Engineer: The target is UPF0225 protein D779_2394 from Pseudomonadota: MPEPCPCGSGRPYPECCQPHIEGAARPRTAEELMRSRYTAYATHAIAYLSHSWHPDTRPSDLTPDRDLKWIGLKILSTEAGGPDDETGWVAFVARYKIGGRAHRLRERSRFVRHEGRWVYLDGEIEERHR

The starting antibody Fv, numbered sequentially along each chain (H: heavy, L: light, target unprefixed), is: VH: QVQLVQSGAEVKKPGASVKVSCKAFGYTFTDYLMHWVRQAPGQGLEWVGWIIFKDNVTRYAQKFQGRVTMTRDTSISTAYMELSRLRSDDTAVYYCARQYNKDDVYSWSWGQGTMVTVSS VL: DIQMTQSPSSVSASVGDRVTIACQASQYIFSALNWYQQRPGKAPQLLIYKASNLQSGVPSRFSGSGSGTDFTLTINSLQPEDFATYYCQQDFSPPLTFGGGTKLEIK

This is the structural model for those sequences.
């Protein structure tokens, strides 16, 4: 029985993010890219994170702390980012643990086409609930 | 050799706008990201925003959102930062800086800075 | 926004001393941390990127360490030209925030 995808889509990993991370298929939408990037964080697929990041905005280093564990993703909304679009936005909450403490990252991420493929450009981190 | 040459000092009254230019030499202007960073007298560095020239995409720090516009003119290899509705606390040196991040090489090249003074 | 807390805000030292400057990020930034030197009246210059990699032309007496949230710049055998202000900066997520700076003064 294939394991569920870490991105929380409800699909098995081989039918969800694995083809993207392994390079067998490109994400067709900004949401697919976002889910695959979350899964790459969770599985420490650093090469995929680098490849799927806009080269001009990519941080200087992405090597993960082995004590950081990603424990969930929830997609809140999308704006554009369809197969024929040039730009897309995905709002999400990602949860992670460091040192046994849970944390949340809430972000509205912007995705663009770079040389024909979806890449992550930047995001707005949301600091507070209402 | 990368060189960024900025426009000269400006003195403005509150409520006015200022447009600082940054002319680039020694690299392909459209291939890289340009940052704008300011520094009030005696204070630290503050990131204002960036422009990605190839895609003409911008990002601004939230405190400047709605008051800053970053543009470029690729025909003369020049970036611009315009700041509107100036206040006295906008008095600062404004720097442009090119970021290079390819092939395991990372660097920043800075302009000389442009002093903008806002006084009544 | 990711806040960068830098300490100390200033330090007095003599030529030949060892100086250590700390920088803490308000959230996990991996090793996406840069260090800059700014001499009075000059633009900043990149010293260290990726927390520990020296920029070309930077003397080996400078070193950086750390990952995650806690980072350190160390200057061994301080030279007269090292009296300047030092800034950390995260480049993980915009805004690309700087620490408040550490002014290194001659004793």
């Amino acid at each position: 029985m294939p394991e569920p995808c870490p991105c929380g889509s409800g699909r098995p990993y081989p039918e969800c993010c694995q083809p993207h991370i392994e390079g067998a298929a490109r994400p067709r939408t900004a949401e697919e890219l976002m889910r695959s990037r979350y899964t790459a964080y969770a599985t420490h697929a650093i090469a995929y994170l680098s490849h799927s990041w806009h080269p001009d905005t990519r941080p200087s280093d992405l090597t993960p702390d082995r004590d950081l564990k990603w424990i969930g993703l929830k997609i809140l909304s999308t704006e554009a980012g369809g197969p024929d679009d040039e730009t897309g936005w995905v709002a999400f909450v990602a949860r992670y643990k460091i040192g046994g403490r849970a944390h949340r990252l809430r972000e509205r991420s912007r995705f663009v086409r770079h040389e024909g493929r979806w890449v992550y450009l930047d995001g707005e981190i949301e600091e507070r609930h209402r | 050799q990368v060189q960024l040459v900025q426009s000269g000092a400006e003195v403005k009254k509150p409520g006015a706008s200022v447009k600082v230019s940054c002319k680039a030499f020694g690299y392909t202007f459209t291939d890289y990201l340009m940052h704008w960073v300011r520094q009030a007298p005696g204070q630290g560095l503050e990131w204002v925003g960036w422009i990605i020239f190839k895609d003409n995409v911008t990002r601004y720090a939230q405190k400047f959102q709605g008051r800053v516009t970053m543009t470029r003119d690729t025909s003369i290899s020049t970036a611009y930062m315009e700041l509107s509705r100036l206040r006295s606390d906008d008095t600062a040196v404004y720097y442009c800086a090119r970021q290079y991040n390819k092939d395991d090489v990372y660097s920043w090249s800075w302009g000389q800075g442009t002093m903008v003074t806002v006084s009544s | 926004d990711i806040q960068m807390t830098q300490s100390p805000s200033s330090v007095s030292a003599s030529v030949g001393d060892r100086v250590t400057i700390a920088c803490q990020a308000s959230q996990y930034i991996f090793s996406a941390l840069n260090w800059y030197q700014q001499r009075p009246g000059k633009a900043p210059q990149l010293l260290i990127y990726k927390a520990s990699n020296l920029q070309s032309g930077v003397p080996s007496r400078f070193s950086g360490s750390g990952s995650g949230t806690d980072f350190t710049l160390t200057i061994n055998s301080l030279q007269p030209e090292d009296f300047a202000t030092y800034y950390c900066q995260q480049d993980f997520s915009p805004p690309l925030t700087f620490g408040g700076g550490t002014k290194l003064e001659i004793k």

Analyst: All structures and binding effects here are computed, not measured.

Engineer: The first round is H:W50Y, in CDR-H2. Is it expected to keep, gain or lose binding?

Analyst: It is predicted to keep binding. H:W50 rests against target residues T57 and D122, whereas tyrosine hydrogen-bonds to D122. The light chain picks up packing with Y96 and W53, while H:Q99 loses its bond to the D56 backbone. These changes may offset one another, and the start remains the working design.

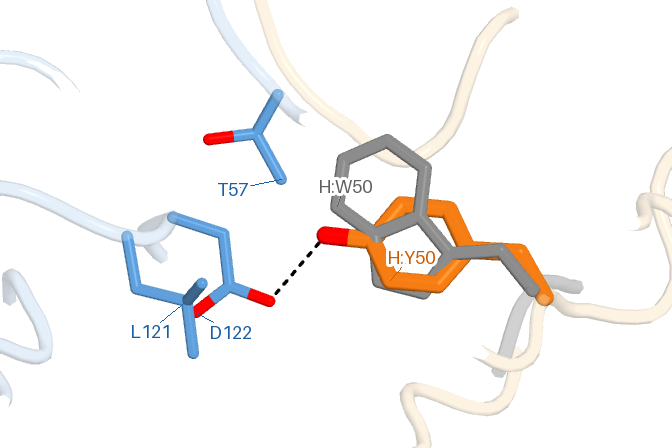
H:W50Y beside T57, L121 and D122, with the old side chain gray, the new one orange and target residues blue. Here and below, any dashes link polar atoms that lie close in one sampled model; only those that persist from model to model count as bonds in the text.

Engineer: How should H:N101L, in CDR-H3, rank against the working design?

Analyst: Below it in predicted binding. The asparagine hydrogen-bonds to the backbone of R58, which a leucine side chain cannot do. That may explain the drop, but the variant has no reliable modelled pose to check.

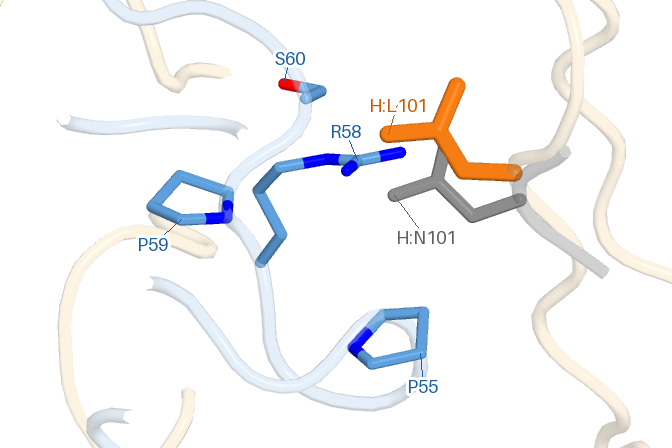
H:N101L with target residues P55, R58, P59 and S60.

Engineer: Does H:L33R, in CDR-H1, improve affinity?

Analyst: No, predicted affinity drops, so leucine stays. It lies against D56 and T57, where a long, charged arginine may fit poorly despite the nearby acid. The variant's placement is too uncertain to say what arginine touches.

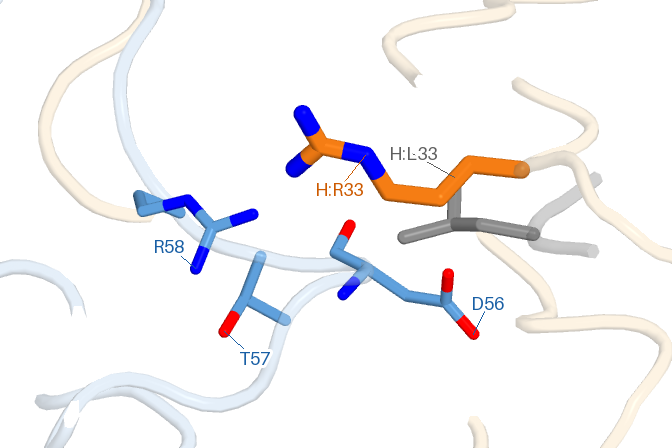
H:L33R with target residues D56, T57 and R58.

Engineer: Is H:Q99R, in CDR-H3, likely to keep, gain or lose binding?

Analyst: It is predicted to gain binding. Glutamine hydrogen-bonds to the backbone of D56, and arginine reaches that of R58 as well. Its length and donor-rich tip plausibly suit the exposed carbonyls of this loop. Elsewhere, L:F92 meets W53, while H:I52 leaves H54 and L:D91 loses its bond to the S60 backbone. H:Q99R enters the working design.

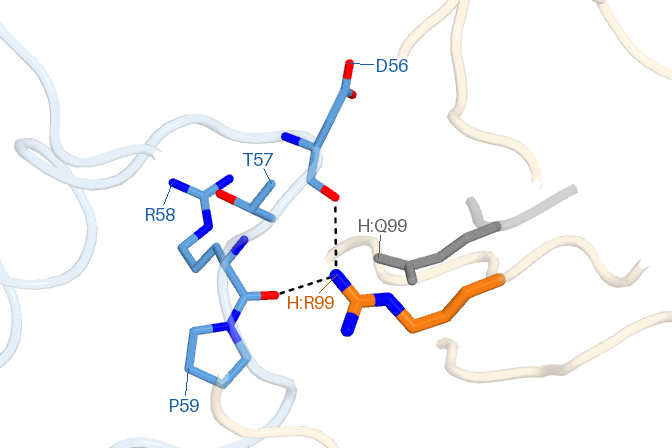
H:Q99R with target residues D56, T57, R58 and P59.

Engineer: Where does H:T58L, in CDR-H2, rank against that design?

Analyst: Level with it in predicted binding. This position bonds to R110 through its own backbone, and does so with either residue, which probably explains the tolerance. H:I52 regains contact with H54 without evident benefit, and threonine stays.

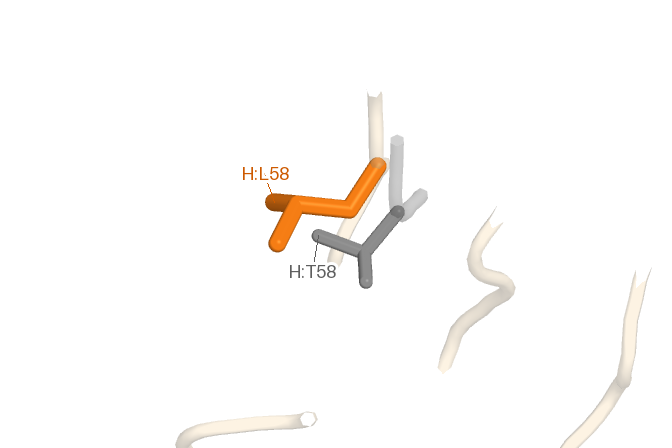
H:T58L, with no target residue near enough to be drawn.

Engineer: Does L:A32V, in CDR-L1, improve affinity?

Analyst: Yes, predicted affinity rises sharply. Alanine only grazes P59, S60 and D61, while valine settles against P59, so the branched side chain probably fills spare room beside the loop. L:F30 also reaches L68, although the H:T58 bond to R110 and the L:S31 contact with D61 disappear. The working design now carries L:A32V alongside H:Q99R.

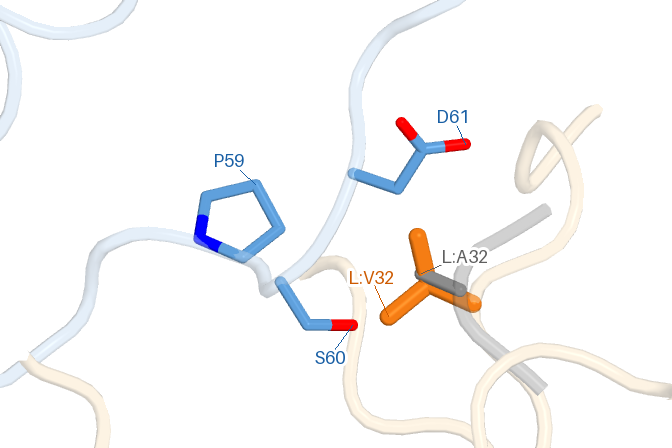
L:A32V with target residues P59, S60 and D61.

Engineer: Should L:Y28F, also in CDR-L1, keep, gain or lose binding?

Analyst: It is expected to lose a great deal. In the working design, tyrosine hydrogen-bonds to the side chain and backbone of D65, nestles against D65, L68, Y96 and I98, and bonds to Y96 through its own backbone. Phenylalanine keeps only the packing with D65 and L68. The bond from framework residue L:S67 to D65 also goes, as does the L:F30 contact with L68. The hydroxyl seems to hold the ring in a position that supports the surrounding contacts.

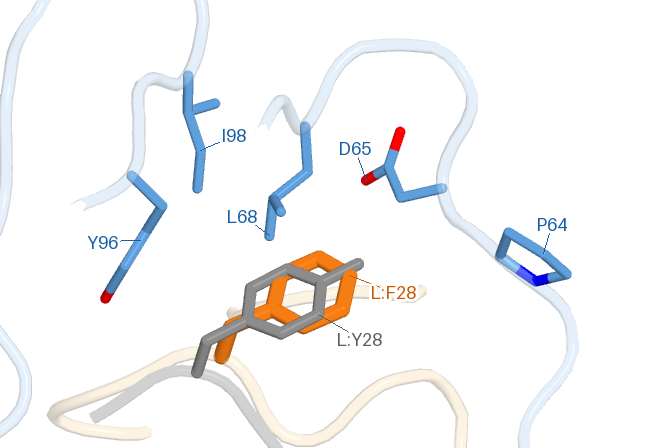
L:Y28F with target residues P64, D65, L68, Y96 and I98.

Engineer: How does L:Y28D rank against the working design?

Analyst: Far below it in predicted binding. Aspartate gives up the tyrosine's packing and hydrogen bonds and puts a negative charge near D65. L:F30 loses Y41 and L68, and the L:S67 bond breaks again. Repulsion may contribute, but neutral phenylalanine also fares badly, which suggests that losing the tyrosine's own interactions is costly enough. L:Y28 stays.

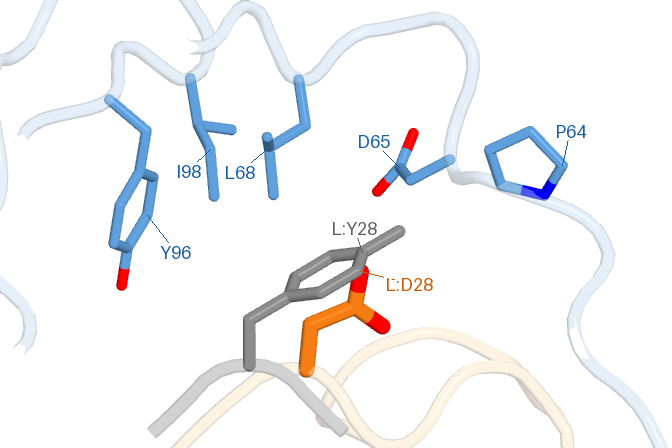
L:Y28D with target residues P64, D65, L68, Y96 and I98.

Engineer: Does L:P95R, in CDR-L3, improve affinity?

Analyst: Yes, computed affinity improves greatly. Proline makes no lasting contact with the target, whereas arginine lies along E124 and forms a salt bridge with it. Reaching this acidic strand residue plausibly drives the gain, though removing proline may also let the loop adjust.

Elsewhere, H:R59 loses its bond to the G123 backbone and sits near the similarly charged R110, and L:V32 takes over contact with D61 from L:K50. L:P95R joins the working design.

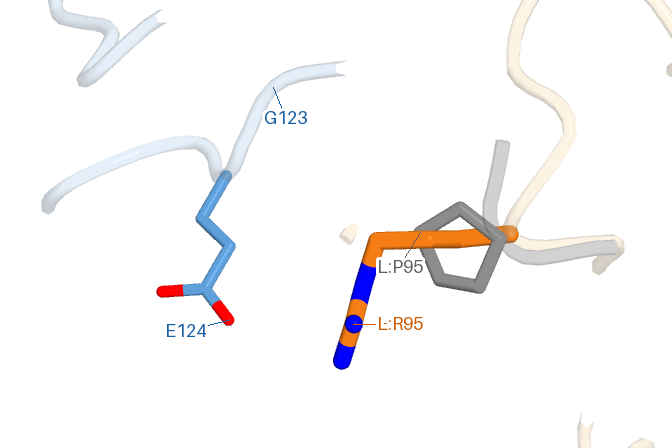
L:P95R with target residues G123 and E124.

Engineer: Is L:Q27Y, in CDR-L1, expected to keep, gain or lose binding?

Analyst: It is expected to keep it. Glutamine only brushes Y96, L105 and I125, and tyrosine makes fuller contact with Y96 and L105. The contacts do not explain why the added packing brings no benefit. The substitution is not carried forward.

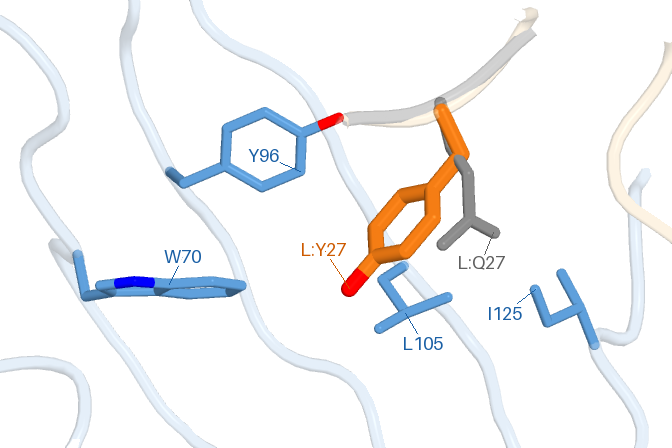
L:Q27Y with target residues W70, Y96, L105 and I125.

Engineer: Where should H:D31A, in CDR-H1, rank?

Analyst: Level with the working design in the predictions, so aspartate stays. It makes only glancing contact with D56, and alanine has no consistent partner, which suggests a peripheral position. The salt bridge from L:R95 to E124 is also lost at no clear cost, so that bridge alone may not account for the gain from L:P95R.

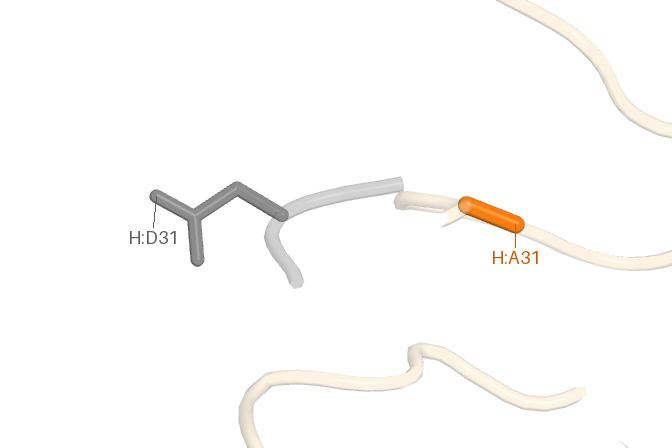
H:D31A, with the old binder laid onto the new pose and no target residue near enough to be drawn.

Engineer: Does H:N101R, in CDR-H3, improve affinity?

Analyst: No, modelled affinity falls. By this round, the asparagine hydrogen-bonds to the backbone at R58 and P59 and leans on S60. Arginine loses these contacts and brings a positive charge close to R58, while H:R99 loses its bond to the D56 backbone. Since uncharged leucine also does worse, the likely common cause is the loss of a compact polar group that fits the target's backbone. Asparagine stays.

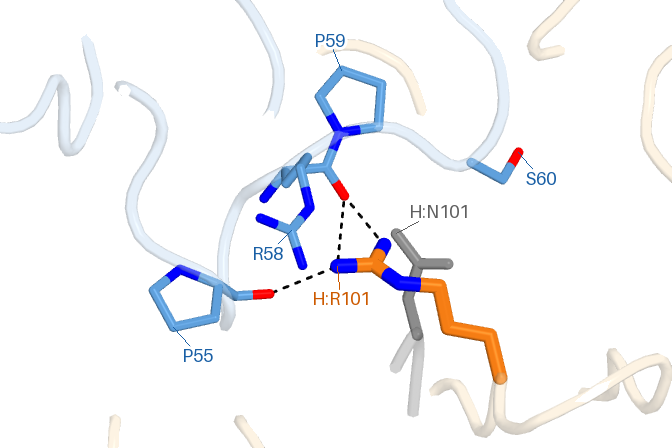
H:N101R with target residues P55, R58, P59 and S60.

Engineer: Is L:F30W, in CDR-L1, likely to keep, gain or lose binding?

Analyst: It is predicted to lose binding. Phenylalanine fits against Y41, L62, T63 and P64. Tryptophan keeps Y41 and L62 and adds a hydrogen bond to the T63 backbone, but gives up the other packing. L:Y28 also loses its bonds to the D65 backbone and to Y96, and L:S67 lets go of D65. The larger ring appears to unsettle its neighbours, so phenylalanine remains.

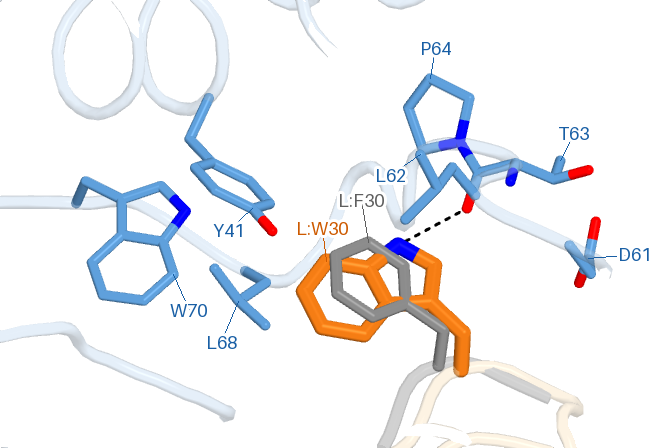
L:F30W with target residues including Y41, L62, T63 and P64.

Engineer: How does H:W50N, in CDR-H2, rank against the working design?

Analyst: About level in computed binding. Tryptophan now rests on L121 and D122, while asparagine has no stable contact, and H:D31 ends up near the like charge of D56. As tyrosine is also tolerated here, the tryptophan's packing seems to contribute little. The working design is unchanged.

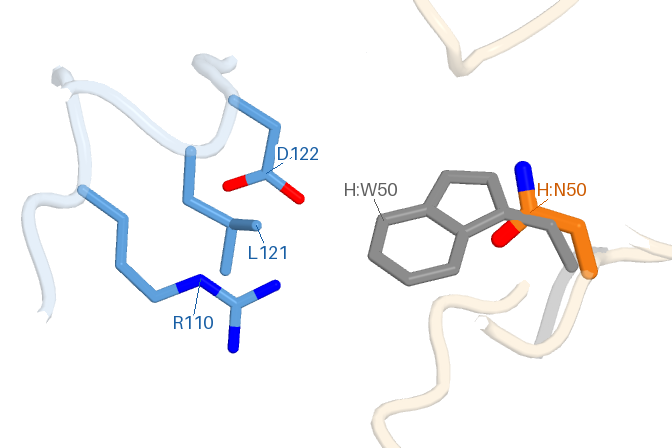
H:W50N with target residues R110, L121 and D122.

Engineer: Does H:Y32T, in CDR-H1, improve affinity?

Analyst: No, predicted affinity holds steady. Tyrosine scarcely reaches D56 and threonine makes no persistent contact, so there is probably little to lose. The substitution is not adopted.

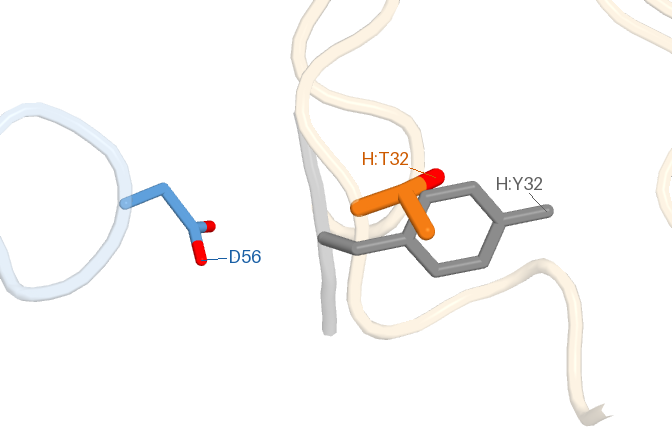
H:Y32T with target residue D56.

Engineer: Which design ranks best overall?

Analyst: The one combining H:Q99R, L:A32V and L:P95R, which is predicted to bind far better than the start and has a confidently modelled interface. Its sequence is: VH: QVQLVQSGAEVKKPGASVKVSCKAFGYTFTDYLMHWVRQAPGQGLEWVGWIIFKDNVTRYAQKFQGRVTMTRDTSISTAYMELSRLRSDDTAVYYCARRYNKDDVYSWSWGQGTMVTVSS VL: DIQMTQSPSSVSASVGDRVTIACQASQYIFSVLNWYQQRPGKAPQLLIYKASNLQSGVPSRFSGSGSGTDFTLTINSLQPEDFATYYCQQDFSPRLTFGGGTKLEIK

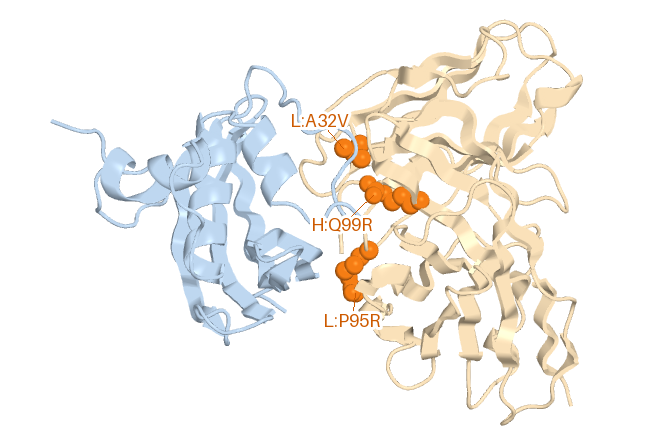
The whole final complex, with the target pale blue, the binder pale orange and the side chains that differ from the start as orange spheres.

Engineer: What does this target want from a binder?

Analyst: Along the loop from D56 to D61, the predictions favor side chains that bond to the target's backbone: a long arginine at H:99 and a compact asparagine at H:101. They also favor a small branched hydrophobe, valine, at L:32. The patch around Y41, L62, D65 and Y96 prefers particular aromatics, namely tyrosine with its hydroxyl at L:28 and phenylalanine at L:30. Arginine at L:95 extends the interface to the acidic E124.

The predictions disfavor removing the hydroxyl or ring at L:28, enlarging L:30 to tryptophan, and placing leucine at H:101 or arginine at H:33. They also argue against like charges beside D65 or R58. The substitutions tried at H:31, H:32, H:50, H:58 and L:27 leave predicted binding much the same, so a contact gained or lost is not enough by itself to judge a design.